# Mutating a nanobody against a methyltransferase type 11 domain-containing protein

The target was a methyltransferase type 11 domain-containing protein from Hyphomicrobiales.

Target sequence: MSMTSANPDPTTPKASAARPLVAPRDIRAIARDLGYSPDWNWSWENYKNTIVALTNEYGLRDHLEIGGGRDPVFQPPELVRHGIKVTINDISQKELDLAPPEFAKLCCDIASPSTLDAIGSNRFDFAYCSMVMEHVPDVAQMWRNIHGLLAPGGAALSFFPTLFAPPFVANQLMPEALSRAVLHTLFPDRRDDGDNPKFPAHYNYCRGSEAAIVPLLKEIGFREIVVLPFYGYSYFHKLPGLRQIDDAFTRLARSRDWRTFTSFAFVIARR

Starting nanobody, numbered sequentially rather than by an antibody scheme: QVQLQESGGGLVQPGGSLRLSCAASGTLKRINPLGWYRQAPGKERELVASIMIDGNTNYAESVEGRFTISRDNVKNTLYLQMNSLKPEDTAMYYCRDFRRNSWGQGTQVTVSS

Backbone model:
């Protein structure tokens, strides 16, 4: 009988952390083993699966779900099944009051410059959000706070739409397609690229390409940074002719990995 | 907790129609992307149709033009209208909430020759 050094309570099966025989896989290997496809459907189908895979590979037990509100990704029985603790963050206390009581709750703006002073550093193993960062005016500050909130060896995952970020692509492709929520958050119009914090962070940091986000995350202190692009979401679904042209162009962009034309992206980073 | 329950399956002749429903329990302010999957005996579960938060829909090639996915946000119910049914459409049909990776129990559709 093979024994580990500490056997957990036998009434809690799978409570012990997995013990890898070799060094943990890197993020790209995990995505590959999940069957990563750059089709946009894969991102929605596997956002939670990616969280679970990263959790298991890196032993990430103390989670922060940013912007989860009343409606967290995990349901209460899954907290026990996965051996995790999840803190739900939202700026709205009303949303948190409606979330299940099994979750710890944190009412604050994760993007605030005062966040780390208010709630402390090294609090979590894993921070993740979906459809949040495209609404944040200062995405860089949010990533700085995420880095400080994570313990060393922790991870972050952000899942966001990208078609509204580049002014060139957005202006040419989506006069009717963009949702009203995204348009209200965009201020892509400044020619001044200096130290303006209102310079459109969404334009620079919520994209499928690595050009802006990877240097930023390295500067903040993240060590392994992966951007997974996703293509093919049709905003012209209801316009015959345009849908077929858009589909053909999307197949070409996907085959050439033209990340300016992604629909969604995951940004995954380790501290 | 959000739970999903499918209904509307049954036996139908080729060329016939069925309408599947998937009721989501609870009141959700955030509208999640939802989808219909199917699994025929001996085959893997496959995506049939999906509907996104902005109402954009997508269909498997094998059902495009015959099936229509829709959602009633007031009733919190997902629908799949299936027309011109073929024996190849025989399967257990499941609805899915993509964000939570939550599935219903399934409803059987059988298209008999």
């Amino acid at each position: 009988m093979s024994m580990t050094s500490a056997n957990p309570d036998p009434t809690t099966p799978k409570a012990s952390a997995a013990r890898p025989l070799v060094a943990p896989r890197d993020i790209r290997a995990i995505a590959r083993d999940l069957g990563y496809s750059p089709d946009w459907n894969w991102s929605w189908e596997n956002y939670k699966n990616t969280i679970v895979a990263l959790t298991n590979e890196y032993g990430l037990r103390d989670h922060l779900e940013i912007g989860g509100g009343r409606d967290p990704v995990f349901q209460p029985p899954e907290l026990v099944r996965h051996g995790i603790k999840v803190t739900i963050n939202d700026i709205s206390q009303k949303e948190l009051d409606l979330a299940p009581p099994e979750f710890a709750k944190l009412c604050c703006d994760i993007a605030s410059p005062s966040t780390l002073d208010a709630i402390g550093s090294n609090r979590f193993d894993f921070a993740y959000c979906s459809m949040v960062m495209e609404h944040v005016p200062d995405v860089a500050q949010m990533w700085r706070n995420i880095h400080g909130l994570l313990a060393p060896g922790g991870a972050a995952l952000s899942f966001f739409p990208t078609l509204f970020a580049p002014p060139f692509v957005a202006n040419q492709l989506m006069p009717e397609a963009l949702s009203r929520a995204v348009l209200h958050t965009l201020f892509p119009d400044r020619r001044d690229d200096g130290d303006n914090p209102k310079f459109p962070a969404h334009y620079n940091y919520c994209r499928g390409s690595e050009a802006a986000i990877v240097p930023l995350l390295k500067e903040i202190g993240f060590r392994e940074i992966v951007v997974l692009p996703f293509y093919g979401y049709s905003y012209f679904h209801k316009l015959p002719g345009l849908r077929q042209i858009d589909d053909a162009f999307t197949r070409l962009a996907r085959s050439r990995d033209w990340r300016t034309f992604t629909s969604f992206a995951f940004v995954i980073a380790r501290r | 907790q959000v739970q999903l329950q499918e209904s509307g399956g049954g036996l139908v002749q080729p060329g016939g129609s069925l309408r599947l429903s998937c009721a989501a329990s609870g009141t959700l302010k955030r509208i999640n992307p939802l989808g219909w999957y199917r699994q025929a005996p001996g085959k893997e579960r496959e995506l049939v149709a999906s509907i996104m938060i902005d109402g954009n829909t997508n269909y498997a090639e094998s059902v495009e033009g015959r099936f229509t996915i829709s959602r009633d946000n007031v009733k919190n119910t997902l629908y799949l209208q299936m027309n011109s049914l073929k024996p190849e459409d025989t399967a257990m049909y499941y609805c899915r909430d993509f964000r939570r990776n939550s599935w219903g129990q399934g409803t059987q559709v059988t298209v008999s020759s």

Nothing was measured experimentally; all structures and effects on binding were computational predictions.

1. R99K came out ahead of the starting design in the prediction and became the incumbent. In CDR3, the arginine had formed salt bridges with target E65 and D71, hydrogen-bonded to the D71 backbone and rested against V73. Lysine kept all but the E65 bridge. The contacts did not explain the gain, though a smaller cation may have fitted this acidic site more easily.

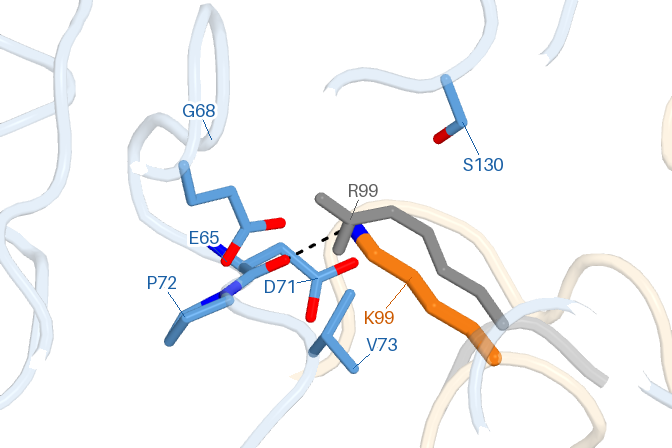
R99K near target E65, D71 and V73, with the old side chain in gray, the new one in orange and target residues in blue. Dashes in these pictures mark polar contacts in a single prediction; the text counts only contacts that most of the models share.

2. N56I fell behind the incumbent in the prediction and was dropped. At this CDR2 position, isoleucine lay against target Y233 and H237 as asparagine had, but its hydrocarbon side chain could not replace the hydrogen bond to the S234 backbone. That bond was the likely difference.

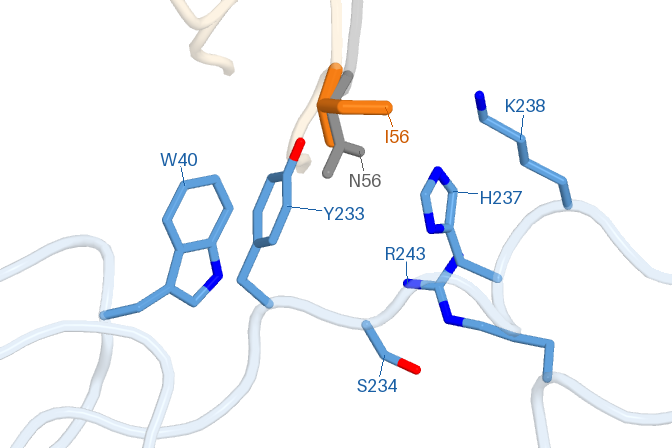
N56I beside target Y233, S234 and H237.

3. The prediction put D54G behind, and the aspartate stayed. Glycine removed this CDR2 residue's hydrogen bond to target Y233, and binder N56 lost its bond to the target S234 backbone, perhaps because the loop loosened. New contacts from binder Q1 to target P77 and binder K99 to target D71 apparently did not compensate.

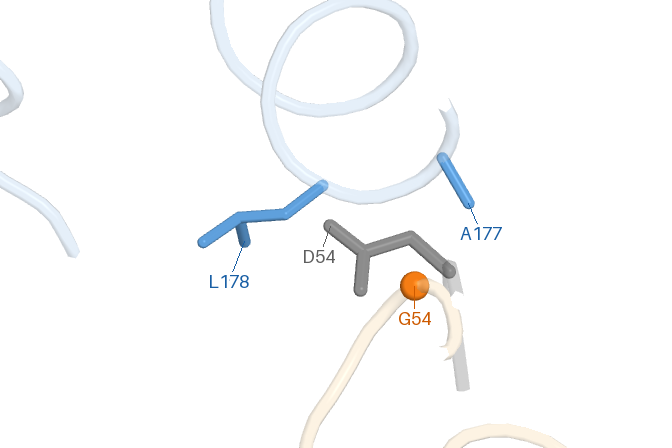
D54G with target A177 and L178, the old binder superimposed on the new pose.

4. K99Q came out far behind in the prediction and was discarded. Lysine had paired with target D71, bonded to its backbone and touched V73; with glutamine, the nanobody could not be placed reliably. Since glutamine can hydrogen-bond but is neutral, the positive charge was probably what mattered.

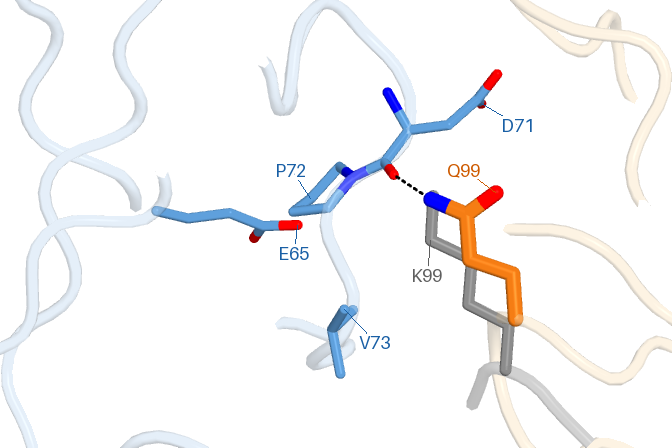
K99Q alongside target E65, D71, P72 and V73.

5. N58D finished about level in the prediction, so the incumbent stood. The CDR2 asparagine had leaned on target N41, whereas aspartate hydrogen-bonded to it and touched W40. Binder R30 also gained a salt bridge with target E95, and binder L47 reached target N41. Why these additions brought no net benefit was unclear.

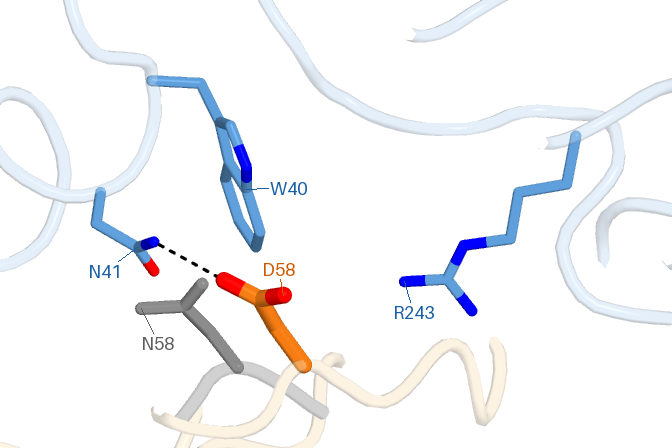
N58D with target W40, N41 and R243.

6. Together, D54N, N56E and R100L landed far behind in the prediction, and none was kept. In CDR2, position 54 lost its hydrogen bond to target Y233, while position 56 gave up S234 and H237 and only grazed P188 and Y233. In CDR3, leucine lost the bonds to target D71 and K48. The nanobody shifted, gaining some packing elsewhere but breaking the bond from its V2 backbone to target Q75. No single mutation could be blamed.

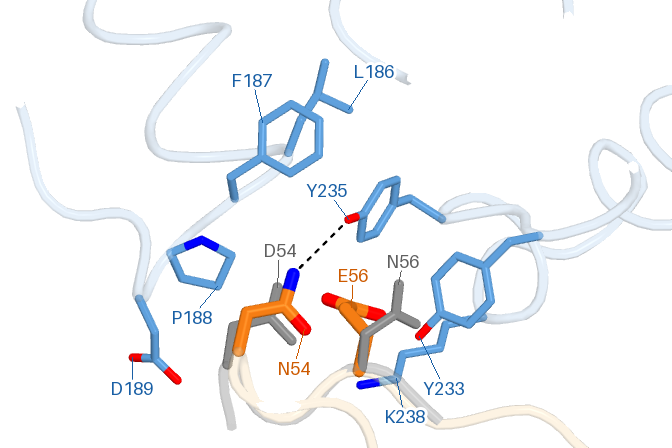
N56E and D54N near target P188, Y233 and Y235, with the old binder overlaid on the new pose.

7. R100L alone came out behind in the prediction and was set aside. The backbone hydrogen bond to target K48 survived, but the salt bridge with D71 and the contact with Q75 went, suggesting that this acidic patch favored a second CDR3 cation. The setback was smaller than in step 6, so the CDR2 mutations had probably added to the loss there.

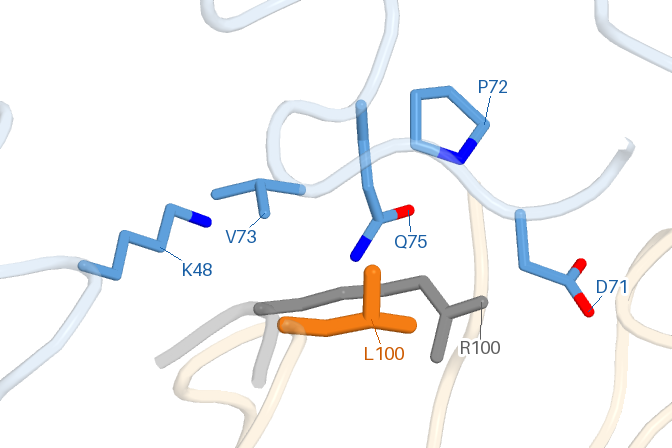
R100L beside target K48, D71 and Q75.

8. Combining K29F, D54N and T57I left the design far behind in the prediction, and the incumbent held. Previously, K29 in CDR1 had formed a salt bridge with target E95, while in CDR2, D54 had bonded to target Y233 and T57 had just brushed target R243. The mutant had no dependable pose to compare. Lost polar contacts were a plausible cause, but the three effects could not be separated.

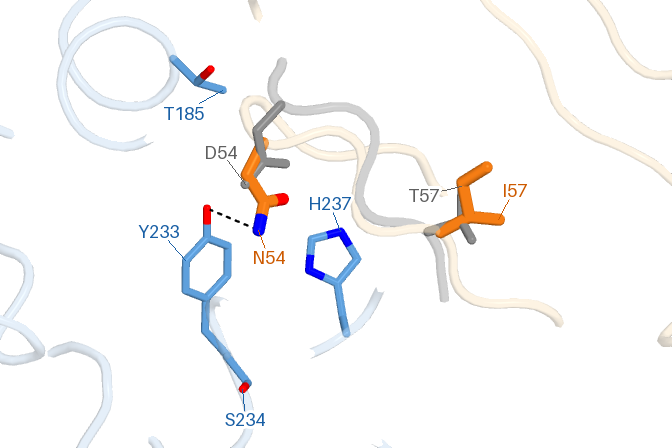
D54N and T57I with target T185, Y233, S234 and H237.

9. L28Y, M52L and I53S moved ahead in the prediction and joined R99K in a new incumbent. In CDR2, methionine 52 had touched only target W40 in the previous incumbent, whereas leucine met W40, W44 and Y233, an aromatic cluster suited to a branched hydrophobic side chain. Positions 28 and 53 made no lasting target contact before or after. Framework E64 gained a salt bridge with target R243, and binder N56 left target H237. Leucine was the most visible explanation, but it was not tested alone.

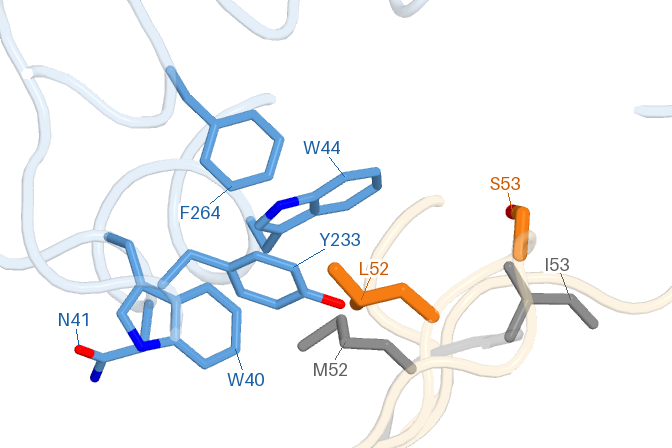
M52L and I53S near target W40, W44 and Y233.

10. With P33A, the design came out ahead in the prediction and took over as incumbent. Both residues sat against target W44, so the changes lay elsewhere in CDR1: Y28 now reached target P100, and binder R30 replaced K29 against target R70. Removing proline's backbone constraint may have let the loop settle more favorably.

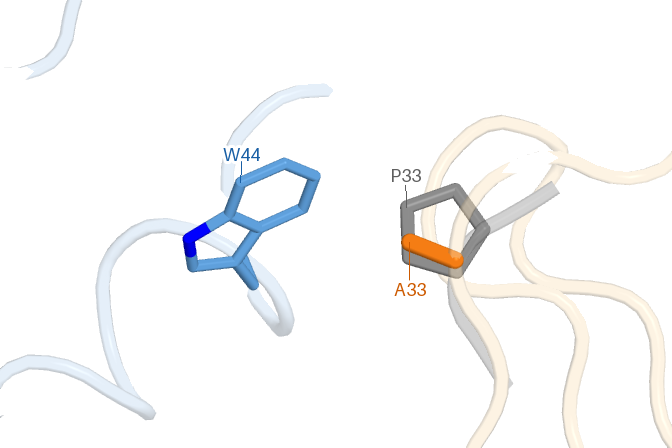
P33A next to target W44.

11. A33F dropped far behind in the prediction, and alanine was retained. The ring extended the contact from target W44 to W40, N41 and E45, but the nanobody moved. Binder K29 and N32 picked up contacts, while Y28 lost target P100 and binder R30 lost target R70. The side chain was probably too bulky for the incumbent's pose, despite touching more of the target.

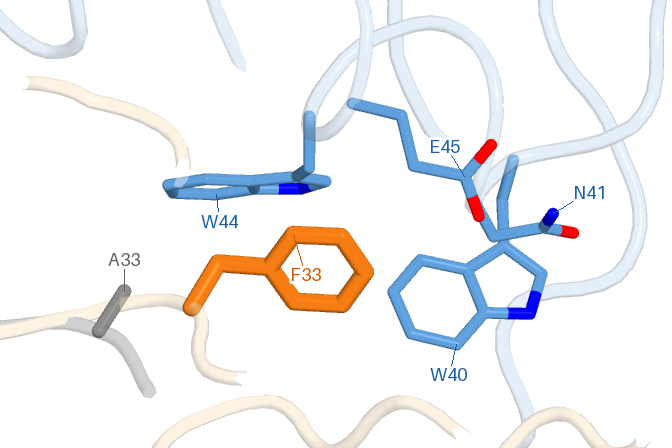
A33F among target W40, N41, W44 and E45.

12. The prediction placed Y28M, N58Q and N101T far behind as a set, and all were dropped. Methionine lost the tyrosine's contact with target P100. Glutamine kept target W40 but not Y233, both of which binder N58 had touched by this stage. In CDR3, threonine traded a hydrogen bond with target N49 for packing against K48. Binder D54 and N56 also lost their bonds to target Y235 and Y233, so the cost may have been spread over several sites.

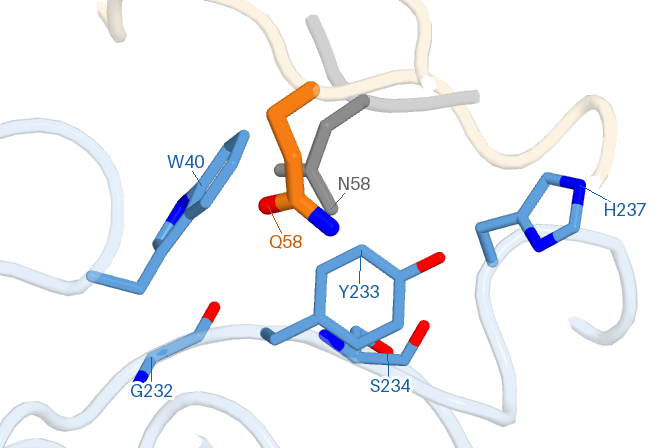
N58Q with target W40, Y233 and H237.

13. The reversion Y28L came out behind in the prediction, so tyrosine remained. Leucine did not hold the contact with target P100, consistent with the tendency of aromatic rings to stack on proline. CDR2 contacts changed too: D54 switched its hydrogen bond from target Y235 to Y233, and binder N56 lost its backbone bond to Y233. This supported a contribution from Y28 with A33 in place, possibly a partly indirect one.

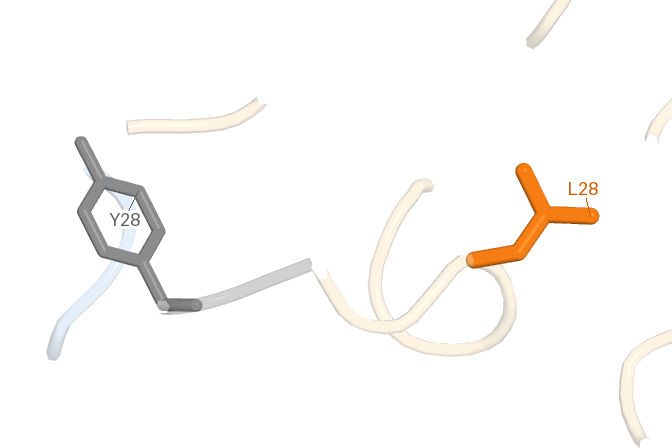
Y28L with the old binder superimposed on the new pose and no target residue near enough to draw.

14. Y28L, R30N and K99Y together finished far behind in the prediction and were discarded. No trustworthy pose emerged. In the incumbent, binder Y28 touched target P100, binder R30 formed salt bridges with target D71 and E95, and binder K99 now paired with target E65 while bonding to the D71 backbone. Since Y28L alone had cost less, removing two cations from this acidic surface probably deepened the loss, though tyrosine's bulk may also have mattered.

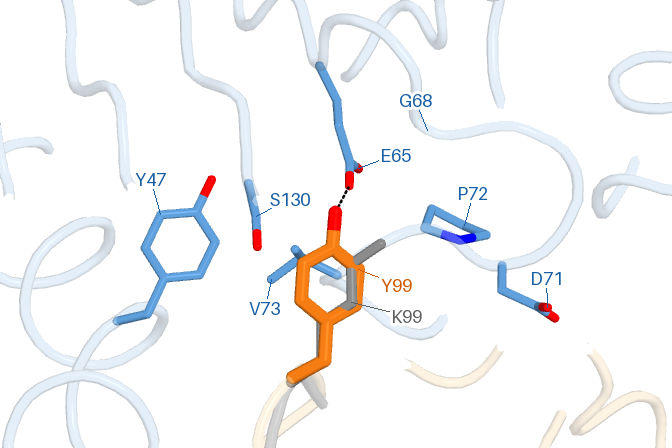
K99Y near target E65, D71 and V73.

15. R96N ran roughly even with the incumbent in the prediction and was not adopted. The CDR3 arginine had lain against target E45 and bonded to its backbone, while asparagine made no persistent contact. Binder D54 also lost its bond to target Y235. These interactions seemed dispensable, and notably this arginine had formed no salt bridge with the target.

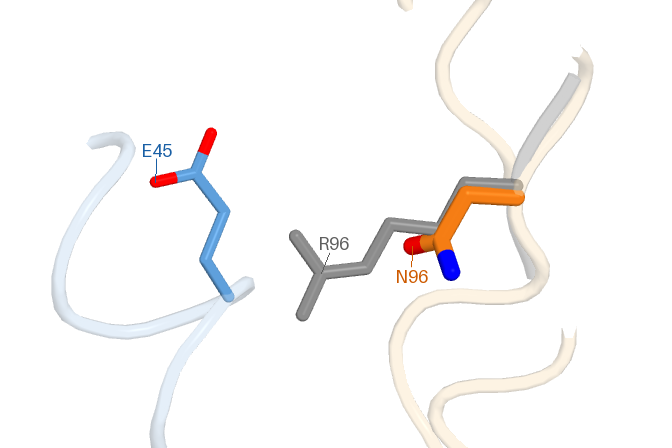
R96N beside target E45.

16. L52Y came out far behind in the prediction, and leucine stayed. Tyrosine still touched target W40 and W44 and added a hydrogen bond to N41, but it lost Y233 and the nanobody was displaced. Over in CDR1, R30 lost its contact with target R70 and its salt bridge with E95. As at position 33, a large ring beside the tryptophans seemed to disturb the wider interface.

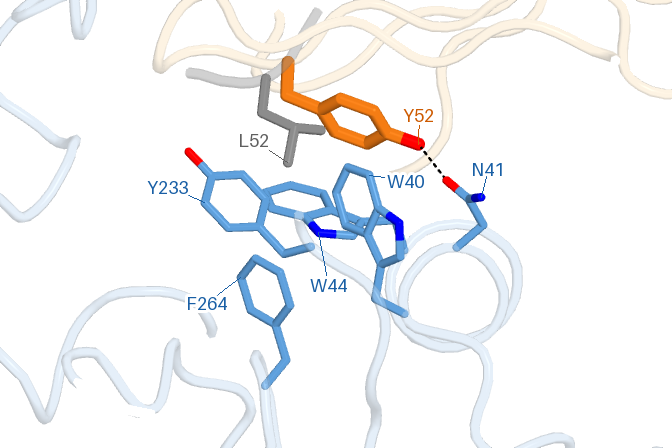
L52Y among target W40, N41, W44 and Y233.

The best design overall was the incumbent from step 10, carrying L28Y, P33A, M52L, I53S and R99K. It came out far ahead of the starting nanobody in the prediction, with a confidently modelled interface.

Final sequence: QVQLQESGGGLVQPGGSLRLSCAASGTYKRINALGWYRQAPGKERELVASILSDGNTNYAESVEGRFTISRDNVKNTLYLQMNSLKPEDTAMYYCRDFKRNSWGQGTQVTVSS

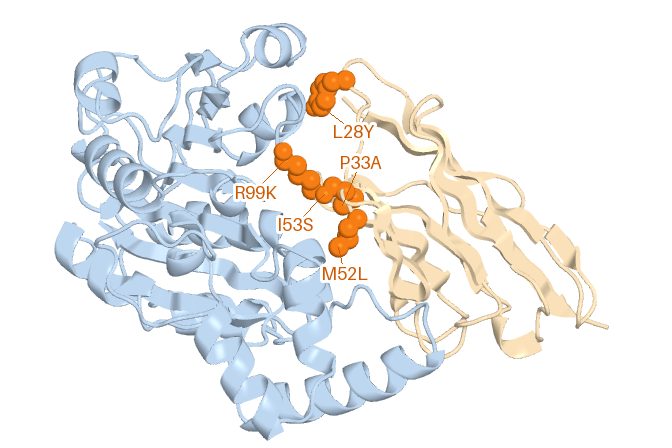
The whole final complex, with the target in pale blue, the binder in pale orange and side chains that differ from the start as orange spheres.

Against this target, the predictions favored positive charge facing the acidic residues E65, D71 and E95. On the binder, that meant lysine at 99, where arginine did less well and glutamine far less well, arginine at 100, and probably arginine at 30, which was never changed alone. At the target's aromatic cluster of W40, W44 and Y233, they favored compact hydrophobic side chains: alanine at binder position 33 and leucine at 52, although the leucine arrived with two other mutations. Around these patches they preferred binder Y28 against target P100, and binder D54 and N56 as hydrogen-bonding partners for the target loop from Y233 to Y235.

The changes to avoid, as predicted, were neutral residues at binder positions 99 and 100, aromatic rings at 33 and 52, and removal of the polar side chains at 54 and 56. N58D and R96N were tolerated without benefit. Extra local contacts did not help when they came with a shift of the nanobody that cost it contacts elsewhere.